The target is the addiction module toxin RelE from Phyllobacterium zundukense.

Target sequence: MKQLKFLGDSIKRLRDFPAFARQDAGYQLDKVQRGEEPDDYKPMPSISRGVAEIRIWDDSGTYRLIYTAKMPDAVCVLSVFQKKTQTTRAQEIRLA

Starting nanobody, numbered sequentially like the target: QVQLQESGGGLVQAGGSLRLSCAASGSIFSDDDSGWYRQAPGKQRELLASIGDDDKTSYADSVKDRFTISRDNAKNTVYLQINSLKPEDTAVYYCNSFILSEDGTLRVYWGQGTQVTVSS

In silico complex, binder last:
Amino acid sequence: MKQLKFLGDSIKRLRDFPAFARQDAGYQLDKVQRGEEPDDYKPMPSISRGVAEIRIWDDSGTYRLIYTAKMPDAVCVLSVFQKKTQTTRAQEIRLA
Amino acid sequence: QVQLQESGGGLVQAGGSLRLSCAASGSIFSDDDSGWYRQAPGKQRELLASIGDDDKTSYADSVKDRFTISRDNAKNTVYLQINSLKPEDTAVYYCNSFILSEDGTLRVYWGQGTQVTVSS
């Protein structure tokens, strides 16, 4: 089971999710730590090989976790954000 | 060490109700997010309801208006009231406790599950 590491302000942003989205995000990250795939994810080769986006759906909006699990002992959460626009999403990914 | 135990499942007629309980060893629910999930055979486990450390609740659209999550910190127990049950609600129901520690450590504790079977 891999360790979970949060880069930048991603842990603070995850804590700010509504409870339902935070629960689902925790569940999906736990699966990735065990070597399983998240329920709803998209590979992000435009960022780097081995990077993917977990998609979280909530009544308040949609949320994204950008992560990589290519390291043998860690899952790194690179960026956490609520999807507002494609431009905003690109900025969040670049800052990761 | 935290252990969770679900109870209250069983066989029930369509239209009936059950109250599921999730009892924890130790004092974890007052500071944790808790959630109820279910998993039918051959399907992915799905989140049904959540209750945060601030007692705010949220529900999946599929069970909104029929299910109610609550917490009793004195009994260290989280409940799921499940009403107006349908055959498609048949599944194993799981509770969890979710802790994201100040150091960034994620800990998720699961119960063993309780079977709910709804007959037509």

All structures and binding effects described here were predicted by computation, not measured in a laboratory.

## Trial 1: F98Q

In the binder's CDR3, F98 lay against the target's helical residues R22 and G26. With glutamine there, the modelled interface improved greatly, and this design became the running best. Q98 touched target Q23 and G26 and hydrogen-bonded to the Q23 backbone. A slimmer, flexible side chain probably fitted this helix surface better than a rigid ring.

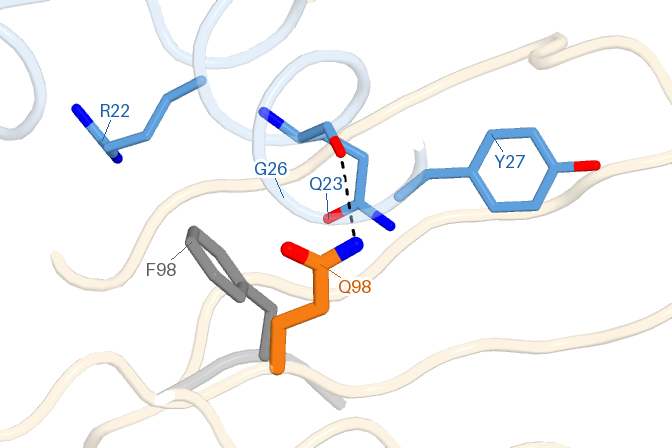
F98Q beside target R22, Q23 and G26, with the old side chain gray, the new one orange and target residues blue. Dashes in these pictures mark polar contacts in a single prediction; the discussion ignores those that don't recur across predictions.

## Trial 2: S34E, Y59W, S101D, L106Y

Binder S34 and Y59 made only glancing contacts. In CDR3, the S101 backbone hydrogen-bonded to target R15, while L106 touched target L4, G26 and D30. The modelled interface deteriorated sharply. D101 lost the bond and Y106 only grazed the target, so a loosened CDR3 was a plausible cause.

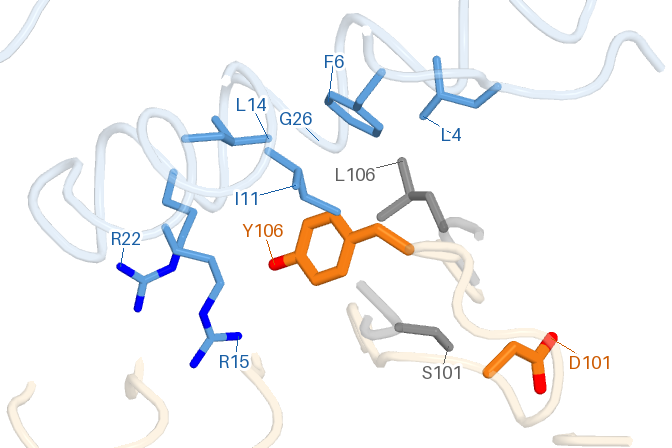
L106Y and S101D with target L4, F6, R15 and G26.

## Trial 3: G52N, S58N, Q98R, S101D

In CDR2, G52 skimmed target A19 and R22, and S58 rested on target F20; Q98 and S101 held their hydrogen bonds. A large deterioration of the modelled interface followed, leaving no reliable pose. Arginine at 98 may have been repelled by target R22, although no substitution was isolated.

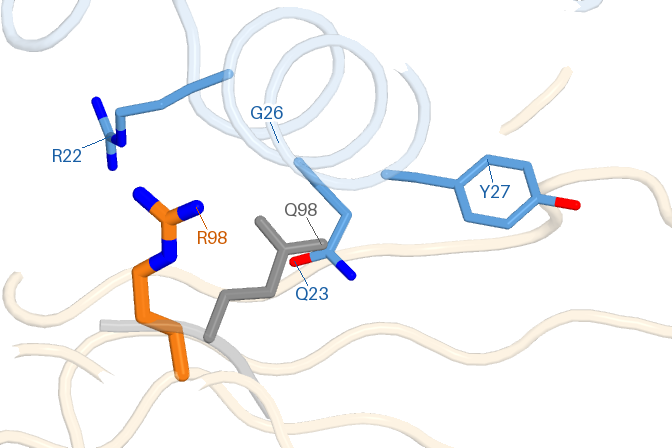
Q98R, laid onto the earlier pose, near target R22, Q23 and G26.

## Trial 4: I28V, K56S, L100Y

Binder I28 had no lasting contact and K56 brushed target A19. L100 sat among target F6, I11, L14 and R15, its backbone bonded to R15. The modelled interface improved, and all three substitutions entered the running best.

Y100 lay against target I11, R15 and R22. Binder Y37 and T105 gained hydrogen bonds to the backbones of target Q23 and L4, respectively, while S101 lost its bond and L106 left target L4 and G26. Tyrosine may have reseated the loop, but cannot be credited alone.

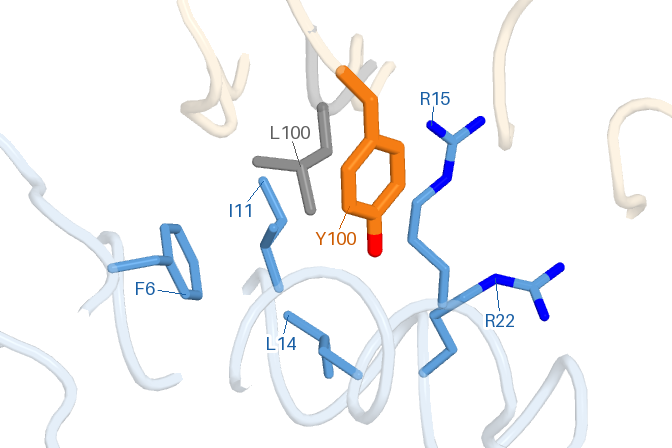
L100Y among target F6, I11, L14, R15 and R22.

## Trial 5: G52T

Binder G52 only grazed target R22. Threonine left the modelled interface essentially unchanged and was not kept. T52 reached target A19, so there was apparently room for a small side chain but little reward.

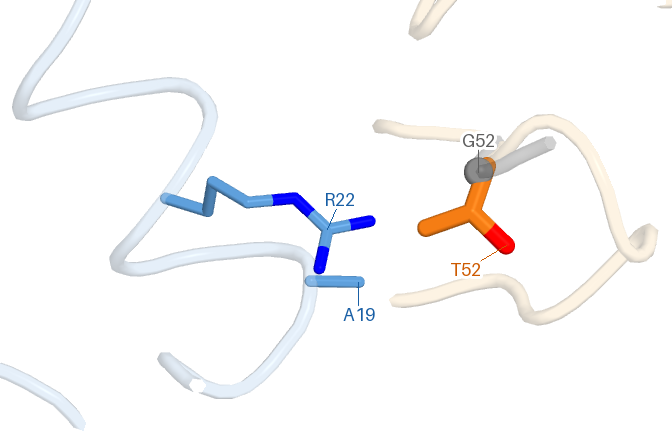
G52T next to target A19 and R22.

## Trial 6: G35L, S58D, Y100L, L106Q

Binder G35 skimmed target Q23, S58 touched F20, Y100 met I11, R15 and R22, and L106 rested on F6. The modelled interface deteriorated severely, with no dependable pose. Crowding at 35 or a polar group against target F6 could have contributed.

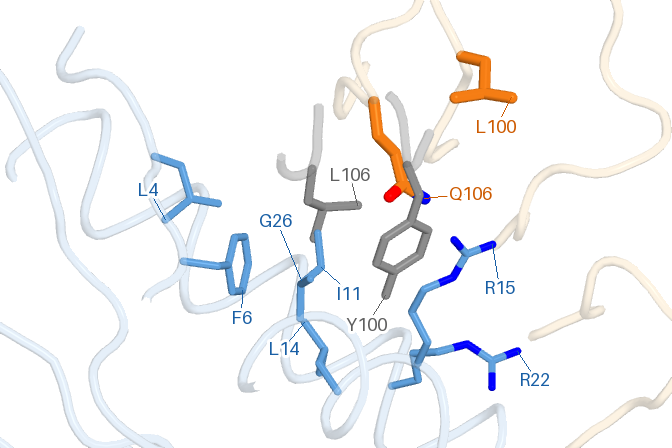
Y100L and L106Q, laid onto the earlier pose, near target F6, I11 and R15.

## Trial 7: S50G, S58F, Y59H, T105I

Binder S50 touched target Q23, S58 and more faintly Y59 met F20, and T105 bonded to the L4 backbone. Together the substitutions made the modelled interface deteriorate. F58 spread over target A19, F20 and Q23, but G50 lost contact, and the bonds from positions 37 and 105 to the target backbone disappeared. The added packing probably could not offset these losses.

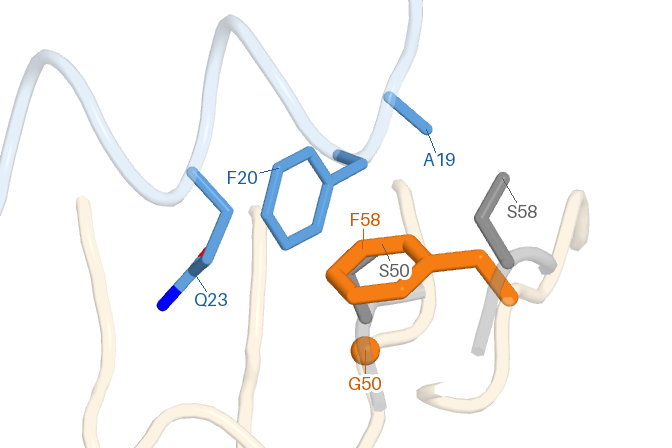
S58F and S50G with target A19, F20 and Q23.

## Trial 8: D33Y, S50R, S58R, Y59R

Binder D33 in CDR1 formed a salt bridge with target R22, while S50, S58 and Y59 lay by target Q23 and F20. Here the modelled interface deteriorated greatly, and no trustworthy pose emerged. Removing the bridge while crowding CDR2 with arginines probably spoiled both charge pairing and fit.

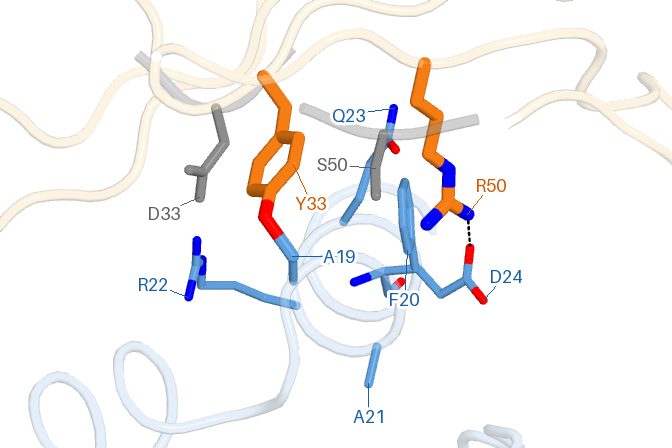
S50R and D33Y near target F20, R22 and Q23.

## Trial 9: L106E

Binder L106 rested on target F6, a strand residue. Glutamate alone caused the modelled interface to deteriorate drastically, leaving no credible pose. Burying a carboxylate strips away its water, a cost that this hydrophobic patch probably could not repay.

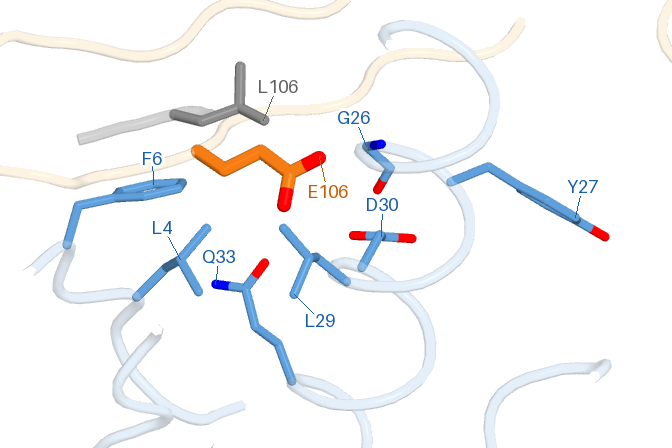
L106E near target L4, F6 and D30.

## Trial 10: S30G, S34N, Y100F

Binder S30 made no stable contact, S34 brushed target Q23, and Y100 met I11, R15 and R22. The modelled interface deteriorated. Yet F100 additionally reached target F6, L14, G26 and L29, and its backbone bonded to R15. These richer contacts did not explain the result.

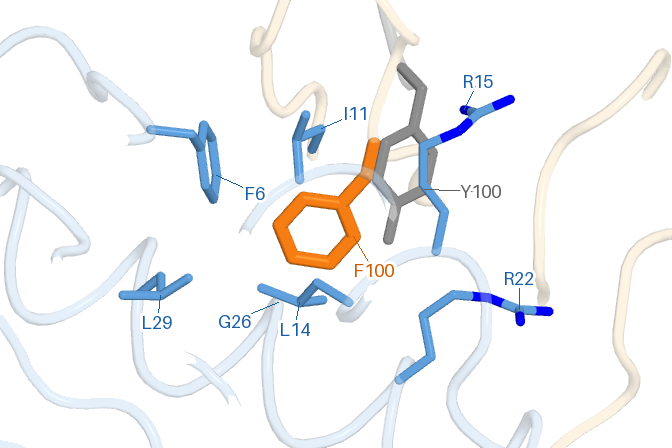
Y100F with target F6, I11, L14, R15 and L29.

## Trial 11: G35Y, S58F, Y59V, V108Q

Binder G35 grazed target Q23, S58 and Y59 lay by F20, and V108 touched D30. The result was a deterioration of the modelled interface. The pose shifted: Y35 bonded to the target Q23 backbone and Q108 to target Q33, while binder Y37 lost its hold on Q23. The new tyrosine seemed to displace an existing anchor.

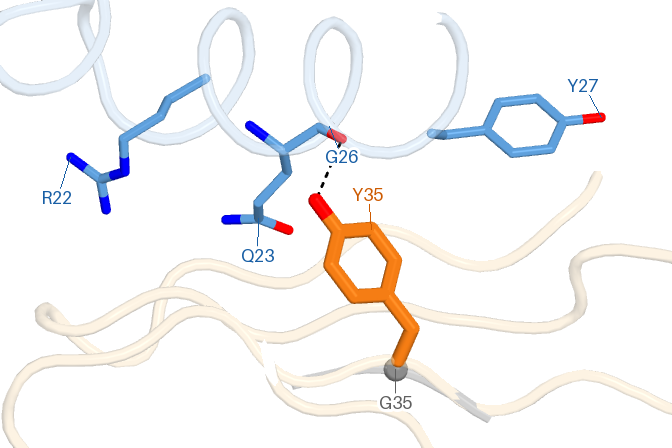
G35Y by target Q23, G26 and Y27, with the old binder laid onto the new pose.

## Trial 12: G35L, Y100F, L106F

Binder G35 skimmed target Q23, Y100 met I11, R15 and R22, and L106 touched F6. The modelled interface deteriorated markedly. Both phenylalanines found hydrophobic partners, but L35 pressed against target Q23 and binder Y37 again lost its bonds there. Bulk at 35 was the suspect shared with the previous trial.

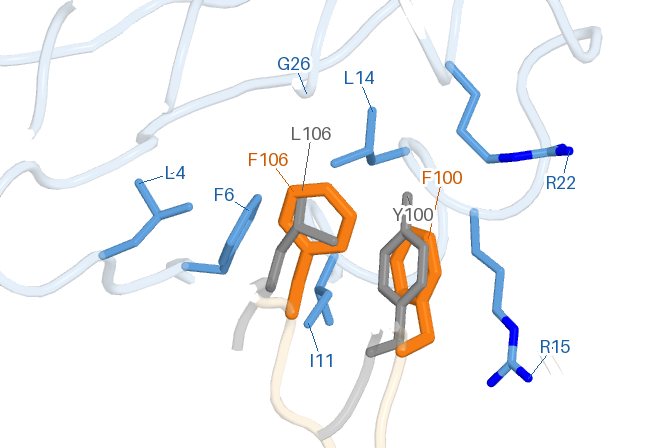
L106F and Y100F against target L4, F6, I11 and L14.

## Trial 13: S56V, S58D, Y59W

In CDR2, S56 brushed target A19, while S58 and Y59 lay by F20. The modelled interface held roughly steady, and the running best stood. Contacts changed little, although the binder's new D58 approached the like-charged target D58. This edge of the site appeared tolerant.

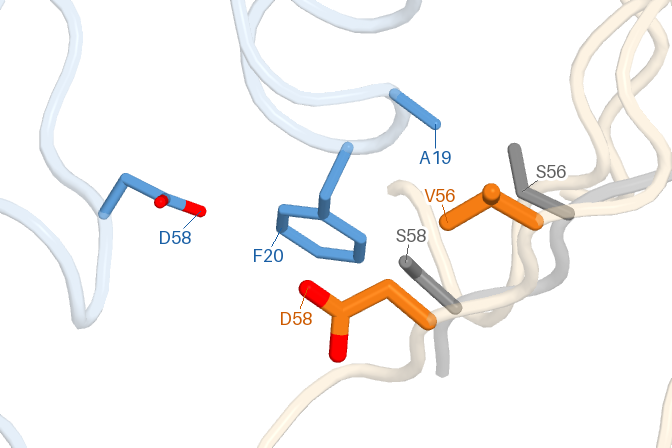
S58D and S56V near target A19, F20 and D58.

## Trial 14: D53G, Y100F, T105A

Binder D53 grazed target R15, Y100 met I11, R15 and R22, and T105 bonded to the L4 backbone. With these replaced, the modelled interface deteriorated. F100 again made broad contacts and Q98 gained hydrogen bonds, but A105 lost its bond, as did binder W110 with target D30. Those polar losses may have outweighed the gains.

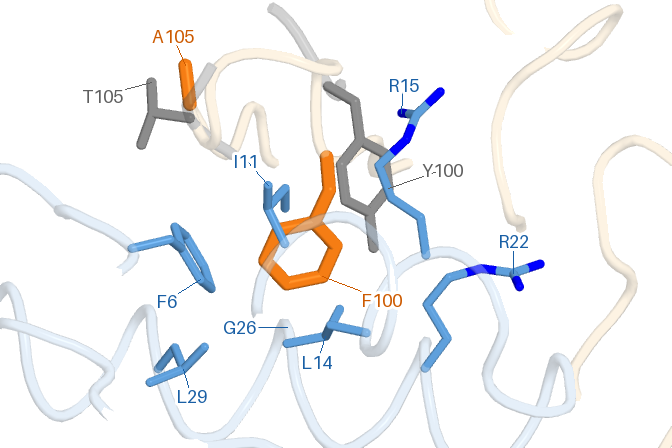
Y100F and T105A with target F6, I11, L14 and R15.

## Trial 15: S56G, Y59F, G104N, L106V

Binder S56, Y59 and G104 made only faint contacts, and L106 rested on target F6. No appreciable change in the modelled interface resulted, so nothing was kept. V106 still touched target F6, suggesting that a smaller aliphatic side chain could serve.

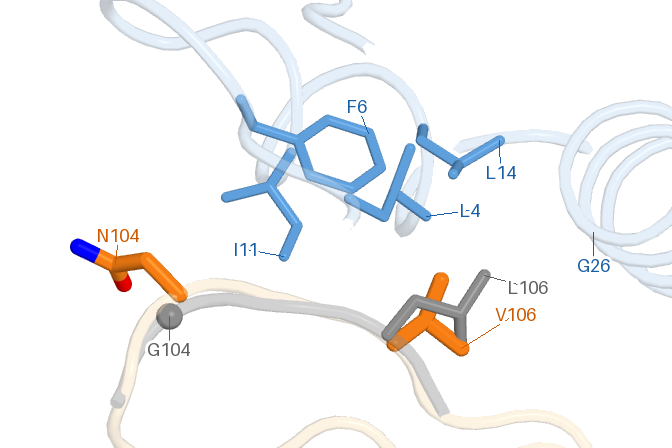
L106V and G104N near target L4, F6 and I11.

## Trial 16: G35L, Y100Q, G104Q, V108Y

Binder G35 skimmed target Q23, G104 brushed F6 and I11, Y100 met I11, R15 and R22, and V108 touched D30. The modelled interface deteriorated steeply, and the binder could not be reliably placed. Bulk at 35 and loss of the ring at 100 were possible causes.

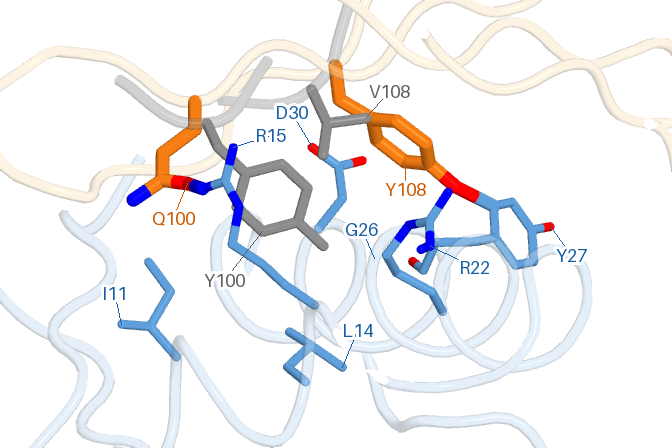
Y100Q and V108Y near target I11, R15 and D30.

## Trial 17: Q98L

Binder Q98 touched target G26 and Q23 and bonded to the latter's backbone. With leucine, the modelled interface stayed about level, and glutamine was retained. L98 still touched target Q23 but could not form that bond. The gain in trial 1 therefore probably owed more to shedding the ring than to hydrogen bonding.

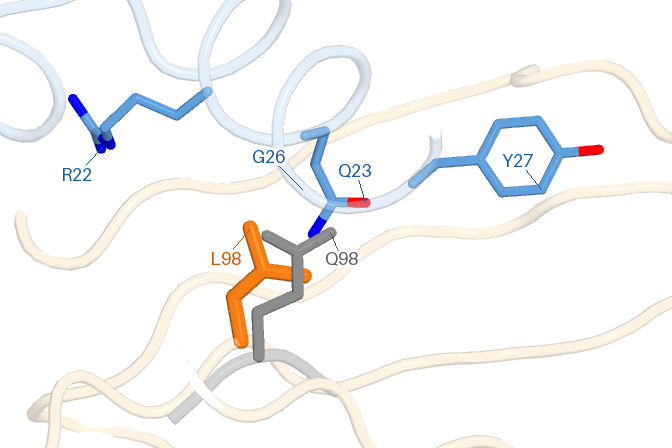
Q98L beside target R22, Q23 and G26.

## Trial 18: S30G, G52T, S58G, V108N

Binder S30 had no lasting contact, G52 grazed target R22, S58 touched F20, and V108 met D30. This combination improved the modelled interface and became the running best.

N108 kept the contact with target D30 and bonded to the G26 backbone. T52 touched target A19 and R22, G58 eased away from F20, and binder S50 gained a bond to the A19 backbone. The new bonds plausibly helped; G52T alone had been neutral, and the other substitutions were not isolated.

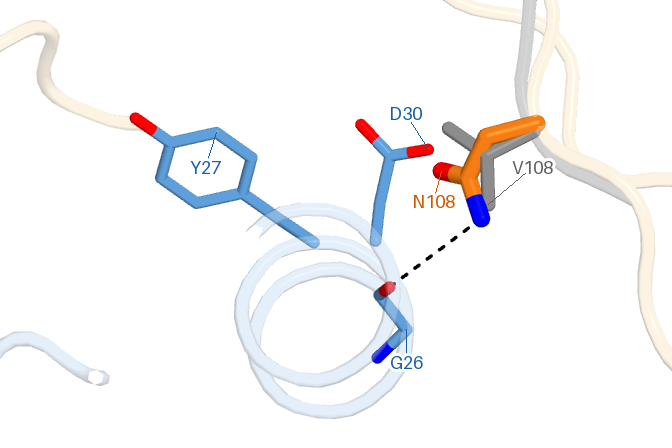
V108N with target G26, Y27 and D30.

## Trial 19: T57P, Y100F, L106V, N108K

Binder T57 brushed target A19, Y100 met I11, L14 and R15, L106 touched F6, and N108 bonded to the G26 backbone. The modelled interface deteriorated by a wide margin. F100 reached further and K108 bonded to target Q33, but bonds to the backbones of target G26, Q23 and L4 were lost, from binder positions 108, 98 and 105. Those losses probably contributed.

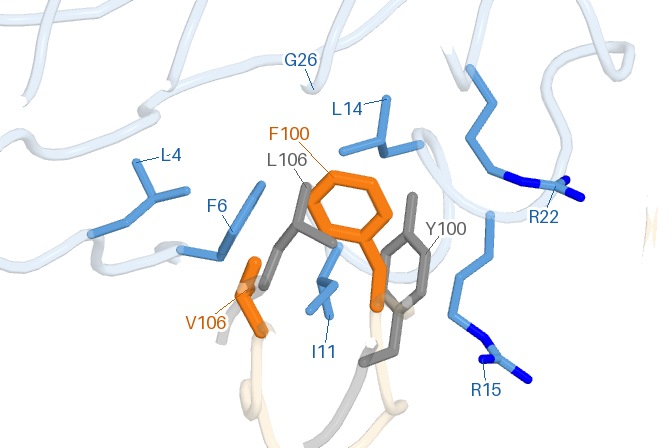
Y100F and L106V with target L4, F6, I11 and L14.

## What the predictions favor

The best design came from trial 18 and carried I28V, S30G, G52T, K56S, S58G, F98Q, L100Y and V108N. Its modelled interface was confidently predicted and greatly improved over the start.

Final sequence: QVQLQESGGGLVQAGGSLRLSCAASGSVFGDDDSGWYRQAPGKQRELLASITDDDSTGYADSVKDRFTISRDNAKNTVYLQINSLKPEDTAVYYCNSQIYSEDGTLRNYWGQGTQVTVSS

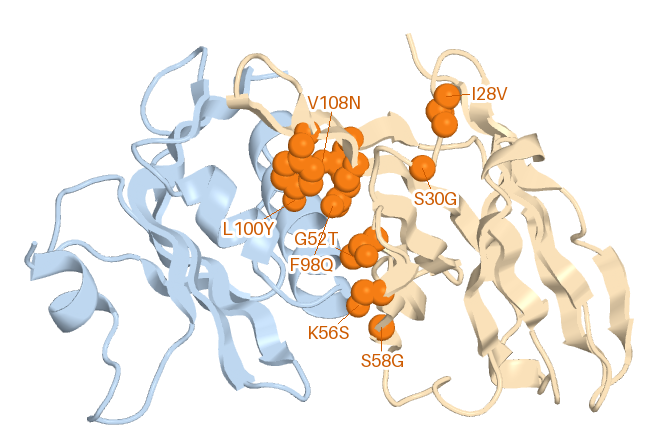
The final complex, with the target pale blue, the binder pale orange and side chains that differ from the start as orange spheres.

Along the target helix from A19 to D30, the predictions favor hydrogen bonds from binder Y37, S50, N96, Q98 and N108, several of them to backbone atoms. Binder D33 supplies an acid for target R22, L47 and A60 cover target F20, and Y37, R45 and W110 meet target Y27. Position 98 suits glutamine or leucine over phenylalanine.

At the target's hydrophobic patch, they favor tyrosine at binder position 100, an aliphatic residue at 106, and threonine at 105 to bond with the target L4 backbone. Binder positions 56, 58 and 59 appear more forgiving.

The clearest thing to avoid is an acid at 106. Bulk at 35 and phenylalanine at 100 also consistently accompanied poorer predictions, though neither was tried alone. Extra packing did not pay when established hydrogen bonds were lost along the way.